Interviewer: What chemical problem does this site pose?

Designer: The target is a Repressor Rok winged helix domain-containing protein from Bacillaceae. Its helices mix alanines and leucines with glutamates, and a neighbouring loop carries lysine and arginine. A binder has to cover nonpolar surface while accommodating charges of both signs. Every structure and outcome here is predicted, and none is measured.

Interviewer: The target sequence is: MRYTKKESNELIAAAFHLLRARKVATPKQIADDLEAQTGKRVSSPSAFMVKVIERYPSVVKPRRGVYMVREG

The starting antibody Fv is: VH: QVQLVQSGPEVKKPGASVKVSCKASGYSSSRHNISWVRQAPGQGLEWLGWIIFIAGYANYAQKFQGRVTMTTDTSTSTASMELRSLRSDDTAVYYCARTKVIKIKDDKGRRAKTLDPWGQGTLVTVSS VL: DIQMTQSPVSLSASVGDRVTITCRASQSISKYLNWYQQKPGRAPKLLIYYASYLHTGGPSRFSGRGSETEFSLTISSLQPEDFATYYCQQNDFLHTTFGQGTKLEIK

Co-folded model of the target and the binder:
């Protein structure tokens, strides 16, 4: 299932704030949070996080499979 | 059983702002996602937006983008909605309602959402 | 935004009648449609979700049907407490919209 550009942007923003609230998360944790909170499921969690970083450069990958929001 | 209790009625002049609060009580040890819906006298229901409690992230209806701010306070289990630059056509009853994602999944893994329960409503009157 | 159109806008009926209210979406919303009942001076109450599921504690005389763009709410035998305004709501998207409402009045 593909989302509209507007829906995708809103999911990306929600994911950023969910990551910020968790402090540290895997792509699966963020995808699970999105489903639980919005009812929407991203099909490729790791690929989705690339889009999140692209929009929110403060999101960093301190190690393989792990994401966080850089404070600053 | 979750109950949502809203703040009391407000009377405002055009150009002012109003803040309506919505407190979860009952069995509520959990934080709730909240939608805000208004109803002008004799009119239908109009959704303003919602807030994801654990993220502190709000998503607003396009009509209200720029005029509305939704926030949560974890220490009091309270959601709030502020509407700015009030006009007379903002006179309405403002409801909060819990947005709940239910377990039913479609064949694409998406889930349905409901608004249940609703607060009692808060009358906001905007008059000069 | 998805427009939700209810029909009729107003309806008069007698206790015991079978009543059907319709709701049409401007684009497909699969089965992501809810129905709410609202009595004057009261907050709306969830009645039906996911097009056809009766909310817990709701009377069995209420049923919902439909998918994609066409939906209906049926009351099999109207009771005095069913005179209210009924709203459909789409929630297939992050943003939601309501129909304009159907006021059901006693004849």

How do they meet?

Designer: Numbering runs sequentially along each chain, and I mark binder residues as heavy or light. Heavy CDR2 lies against target A13, A14, H17, L18, Q37 and T38. Heavy CDR3 reaches target M1 and the stretch from E35 to K40, while light CDR3 meets target E7, E10, T38 and K40. Each mutant is compared with the parent sequence, meaning the best design up to that point.

Interviewer: What does heavy N33→D do?

Designer: It underperforms in silico. Heavy N33, in CDR1, hydrogen-bonds to target Q37, whereas aspartate only rests against it. An amide can donate a hydrogen bond and a carboxylate cannot, which may account for the loss.

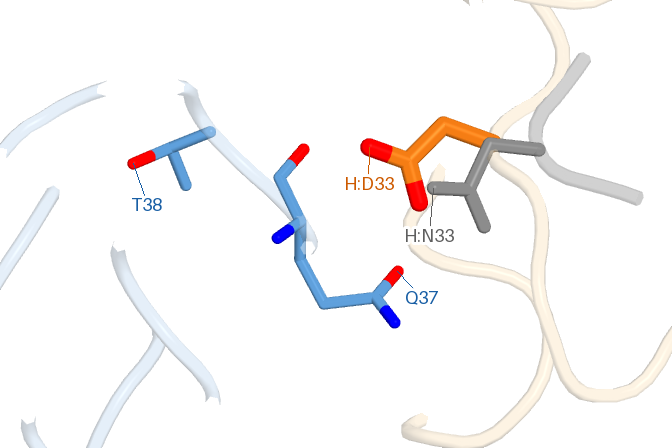
Heavy N33→D beside target Q37 and T38, with the old side chain gray, the new one orange and target residues blue. Only one of the repeated predictions is pictured each time, with dashes for its possible hydrogen bonds; a bond that most other predictions lack is treated as absent in the text.

Interviewer: How about heavy Y57→F, N59→G, V101→T and G109→T together?

Designer: This mutant underperforms the parent sequence in silico. In CDR2, heavy F57 still covers target A13, A14 and H17, but heavy G59 loses a faint contact with target E10. In CDR3, heavy T101 only grazes the target where valine packs along A36 to G39, and heavy T109 gives up glycine's glancing contacts. The salt bridge from heavy K105 to target E35 also goes. The interface looks looser, though no single swap can be blamed.

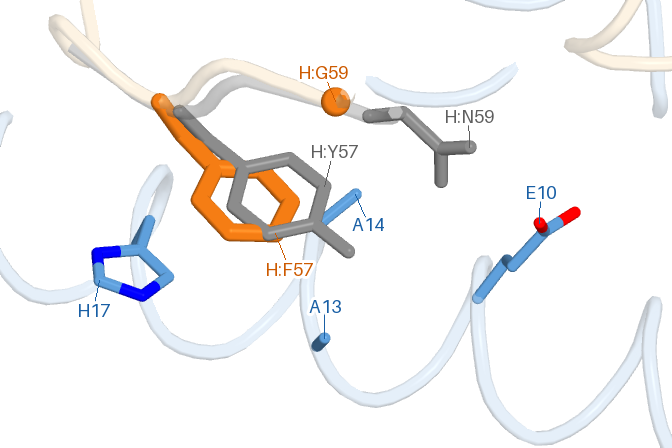
Heavy Y57→F and N59→G with target E10, A13, A14 and H17.

Interviewer: And heavy Y57→T alone?

Designer: In silico, it underperforms by a wide margin. The tyrosine lies across target A13, A14 and H17, and with threonine the complex has no reliable predicted arrangement. Small alanines leave room for a broad ring against the helix, and threonine is probably too short to fill it.

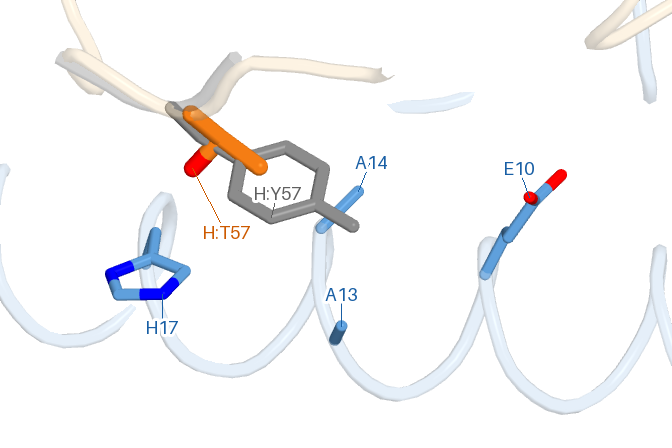
Heavy Y57→T with target E10, A13, A14 and H17.

Interviewer: What happens with heavy A55→G, Y57→D and R110→L, plus light L94→M?

Designer: The combination underperforms severely in silico. In the parent sequence, heavy A55 and Y57 cover the helix around target H17, heavy R110 touches target M1, and light L94 meets target E10 and T38. The mutant cannot be placed with confidence. Losing the heavy Y57 ring could be enough, but the other swaps may contribute.

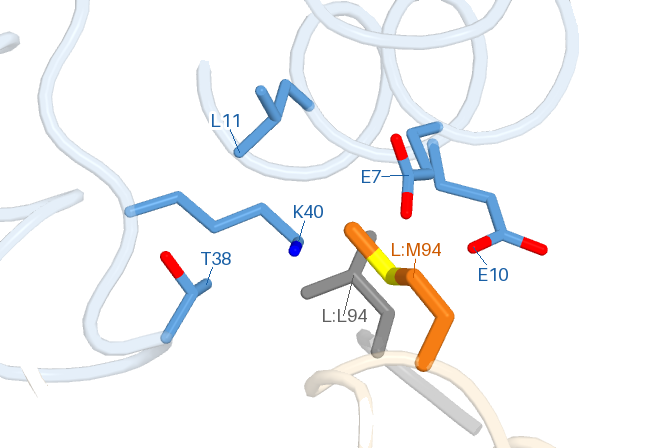
Light L94→M with target E7, E10, L11, T38 and K40.

Interviewer: What about heavy A55→L?

Designer: It greatly underperforms in silico. Heavy A55 sits against target H17 and L18, and leucine yields no dependable pose. My inference is that the space fits a methyl group and little more, however suitable leucine's nonpolar character might seem.

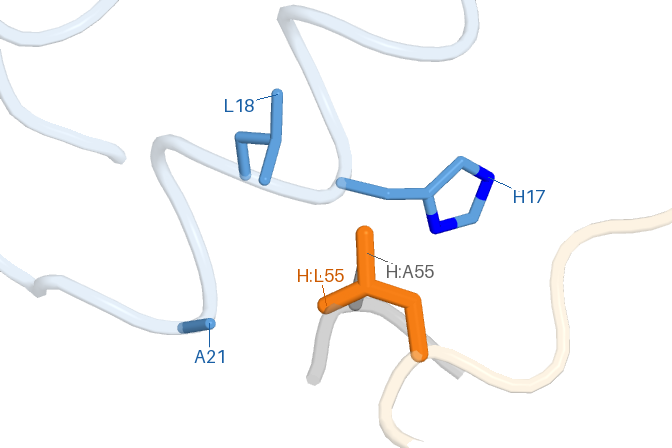
Heavy A55→L with target H17, L18 and A21.

Interviewer: How does heavy N59→K fare?

Designer: The lysine mutant underperforms in silico. Where asparagine only brushes target E10, lysine packs against it and forms a salt bridge. Meanwhile light F93 shifts from target E7 to E10, and light L94 loses target T38 and picks up K6. That rearrangement may cost more than the new charge pair supplies.

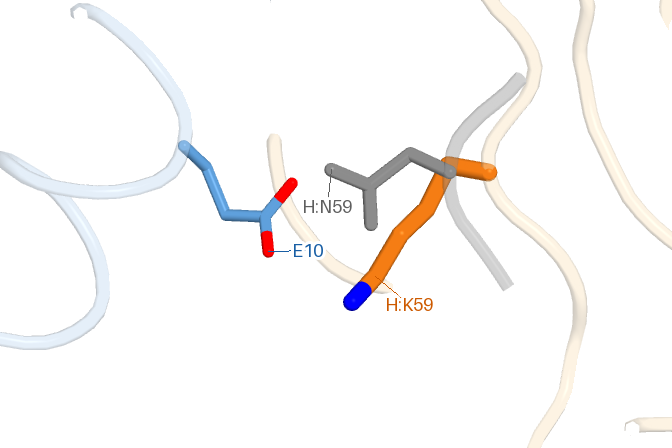
Heavy N59→K with target E10.

Interviewer: And heavy R111→L?

Designer: This one outperforms in silico and becomes the parent sequence. The CDR3 arginine has a salt bridge to target E35 and a backbone hydrogen bond to G39. Leucine loses both, but still packs against those residues and adds target R41. Elsewhere, heavy Y57 gains a hydrogen bond to target E10 and heavy K113 reaches target G39, while heavy W50 leaves target T38. With such mixed changes, the contacts do not clearly explain the gain.

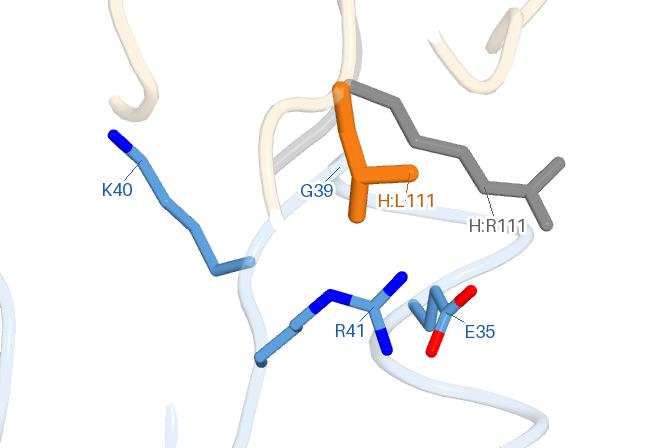
Heavy R111→L with target E35, G39, K40 and R41.

Interviewer: What does heavy L111→P do at that same position?

Designer: Proline underperforms heavily in silico. It keeps leucine's contact with target G39 but loses E35 and R41, and heavy K113 comes off target G39. Proline has little reach and restricts the backbone, so it may distort this part of the loop.

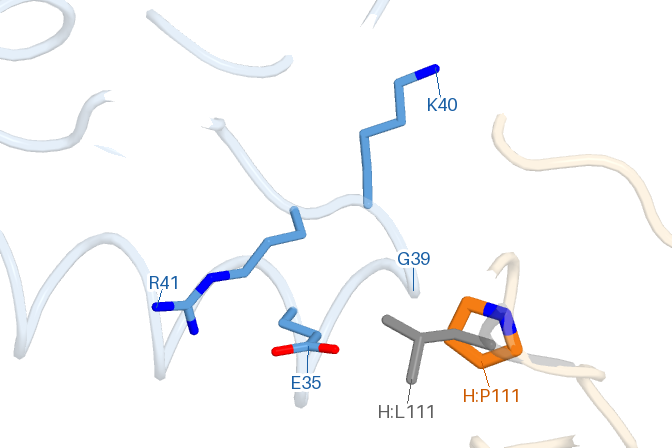
Heavy L111→P with target E35, G39, K40 and R41.

Interviewer: How about heavy Y57→F, G109→L and L111→F with light L94→W?

Designer: Together they underperform in silico. Heavy F57 keeps its packing but lacks the hydroxyl that bonds to target E10. Heavy L109 trades a backbone hydrogen bond to target R41 for packing, and heavy F111 loses contact with that arginine. Light W94 hydrogen-bonds to target E10 and reaches L11, A14 and T38, whereas leucine lies on target K6, E7 and E10. The lost polar contacts may outweigh that coverage, but the effects cannot be separated.

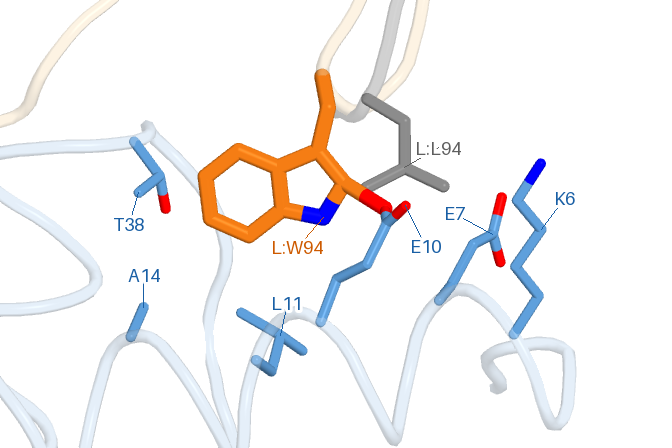
Light L94→W with target K6, E7, E10, L11, A14 and T38.

Interviewer: What comes of light D92→Y?

Designer: It outperforms the parent sequence in silico and is carried forward alongside heavy L111. This CDR3 aspartate pairs with target K40 in the starting design, but in the parent sequence it sits near the like charge of target E7. Tyrosine removes that charge and makes a backbone hydrogen bond with target K40. Light F93 gains target Y3, light L94 gains target L11, and heavy K113 bonds to the backbone of target T38. Less repulsion and added packing plausibly outweigh the hydrogen bonds to target E10 that heavy Y57 and N59 lose.

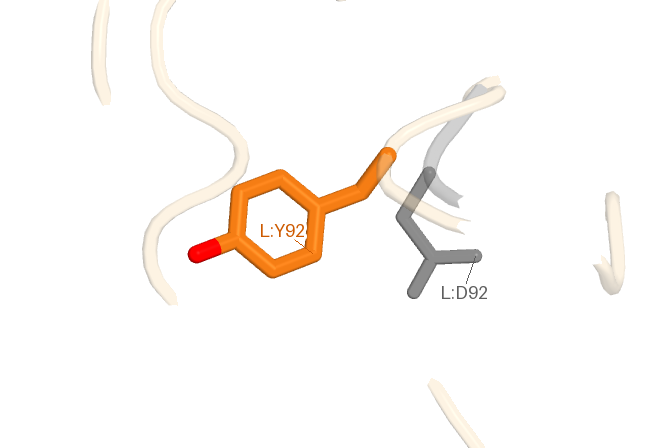
Light D92→Y, with no target residue near enough to be drawn.

Interviewer: And heavy R31→S, N33→R and Y57→R with light F93→R?

Designer: That set underperforms drastically in silico. In the parent sequence, heavy R31 skims target A36 and Q37, heavy N33 bonds to the backbone of target Q37, and heavy Y57 covers its helical patch. Light F93 nestles among target Y3, E7, E10, L11 and K40. No trustworthy pose emerges for the mutant. Replacing packed rings with charged arginines is a likely cause, although no swap is isolated.

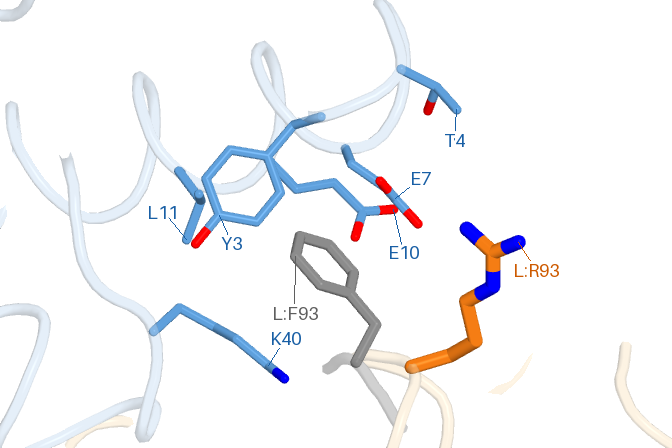
Light F93→R, laid onto the parent sequence's pose, with target Y3, T4, E7, E10, L11 and K40.

Interviewer: What about heavy Y57→S?

Designer: Serine underperforms by a large margin in silico, leaving the binder's placement uncertain. Like threonine, it offers a hydroxyl without the ring that spans target A13, A14 and H17. Both results suggest that a hydroxyl alone cannot do tyrosine's job here.

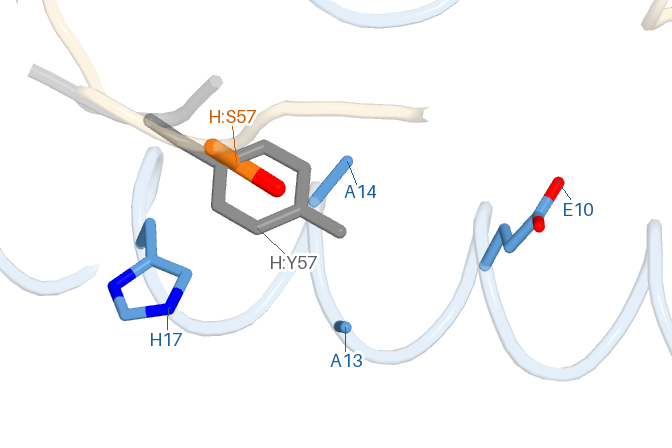
Heavy Y57→S with target E10, A13, A14 and H17.

Interviewer: How does heavy K113→R compare?

Designer: It performs about level in silico, so the parent sequence keeps lysine. Either CDR3 residue packs against target T38 and bonds to its backbone. Arginine loses target G39 and comes near the positive charge of K40, but the retained contacts seem to make this a conservative swap.

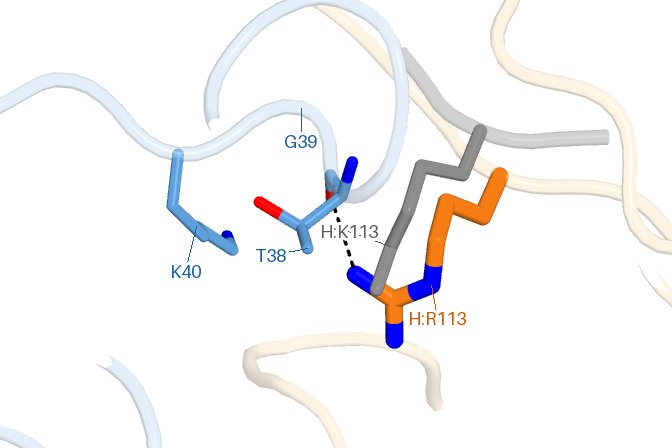
Heavy K113→R with target T38, G39 and K40.

Interviewer: What happens with heavy I54→V and L111→R, plus light L94→F and T96→S?

Designer: The mutant outperforms in silico, and all four swaps enter the parent sequence. Light F94 keeps leucine's contacts with target E10, L11 and T38 and extends to A14. Heavy R111 restores the salt bridge to target E35 and the backbone bond to G39, giving up R41. Heavy V54 only skims target L18, where isoleucine packs, and light position 96 has no stable contact either way. Heavy N33 regains a hydrogen bond to target Q37, and heavy W50 and V101 settle against target T38 as heavy K113 leaves it. The added ring may help, but credit belongs to the group, especially as leucine beats arginine at heavy 111 in the starting background.

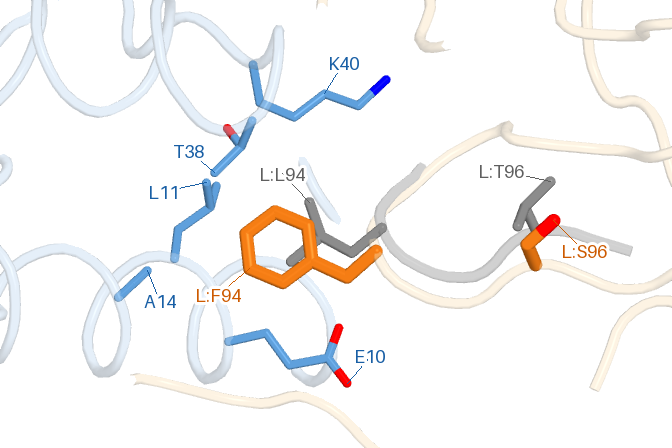
Light L94→F and T96→S with target E10, L11, A14, T38 and K40.

Interviewer: And heavy W50→L?

Designer: In silico it underperforms sharply. The CDR2 tryptophan rests against target T38, while leucine makes no lasting target contact. Heavy N33 loses a hydrogen bond to target Q37, and heavy R110 loses one to target Y3 despite gaining packing nearby. The large ring may support the surrounding loops as well as touching the target.

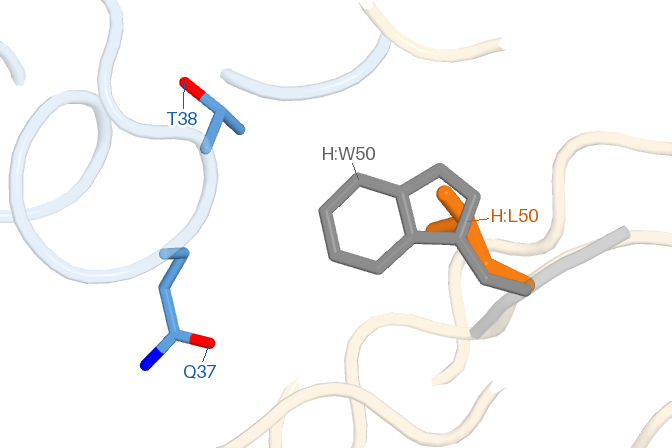
Heavy W50→L with target Q37 and T38.

Interviewer: Which design is best overall?

Designer: The one carrying heavy I54→V and light D92→Y, L94→F and T96→S, with heavy 111 back at its original arginine. It far outperforms the starting design in silico, and its interface is predicted with confidence.

Its sequence is: VH: QVQLVQSGPEVKKPGASVKVSCKASGYSSSRHNISWVRQAPGQGLEWLGWIIFVAGYANYAQKFQGRVTMTTDTSTSTASMELRSLRSDDTAVYYCARTKVIKIKDDKGRRAKTLDPWGQGTLVTVSS VL: DIQMTQSPVSLSASVGDRVTITCRASQSISKYLNWYQQKPGRAPKLLIYYASYLHTGGPSRFSGRGSETEFSLTISSLQPEDFATYYCQQNYFFHSTFGQGTKLEIK

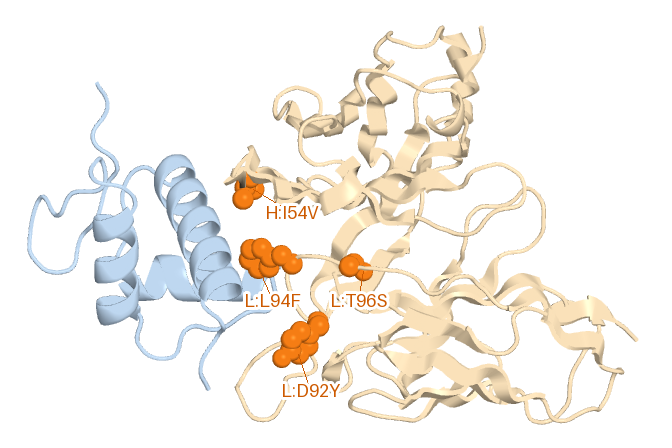
The whole final complex, with the target pale blue, the binder pale orange and side chains that differ from the start as orange spheres.

Interviewer: So what does this target want from a binder?

Designer: The predictions favor aromatic cover on the helices: heavy Y57 over target A13, A14 and H17, heavy W50 against target T38, and light F93 and F94 around target E10 and L11. Single swaps support the heavy-chain rings, while the case for those phenylalanines rests on contacts and combined swaps. They also favor a small alanine at heavy 55, an amide at heavy 33 facing target Q37, and neutral tyrosine over aspartate at light 92. Heavy 111 can meet target E35 and G39 with arginine or leucine, depending on its neighbours.

For predicted binding, avoid small or charged replacements for heavy Y57, a smaller side chain at heavy 50, extra bulk at heavy 55 and proline at heavy 111. Judge any new salt bridge, such as the one from heavy K59 to target E10, together with the packing that shifts around it.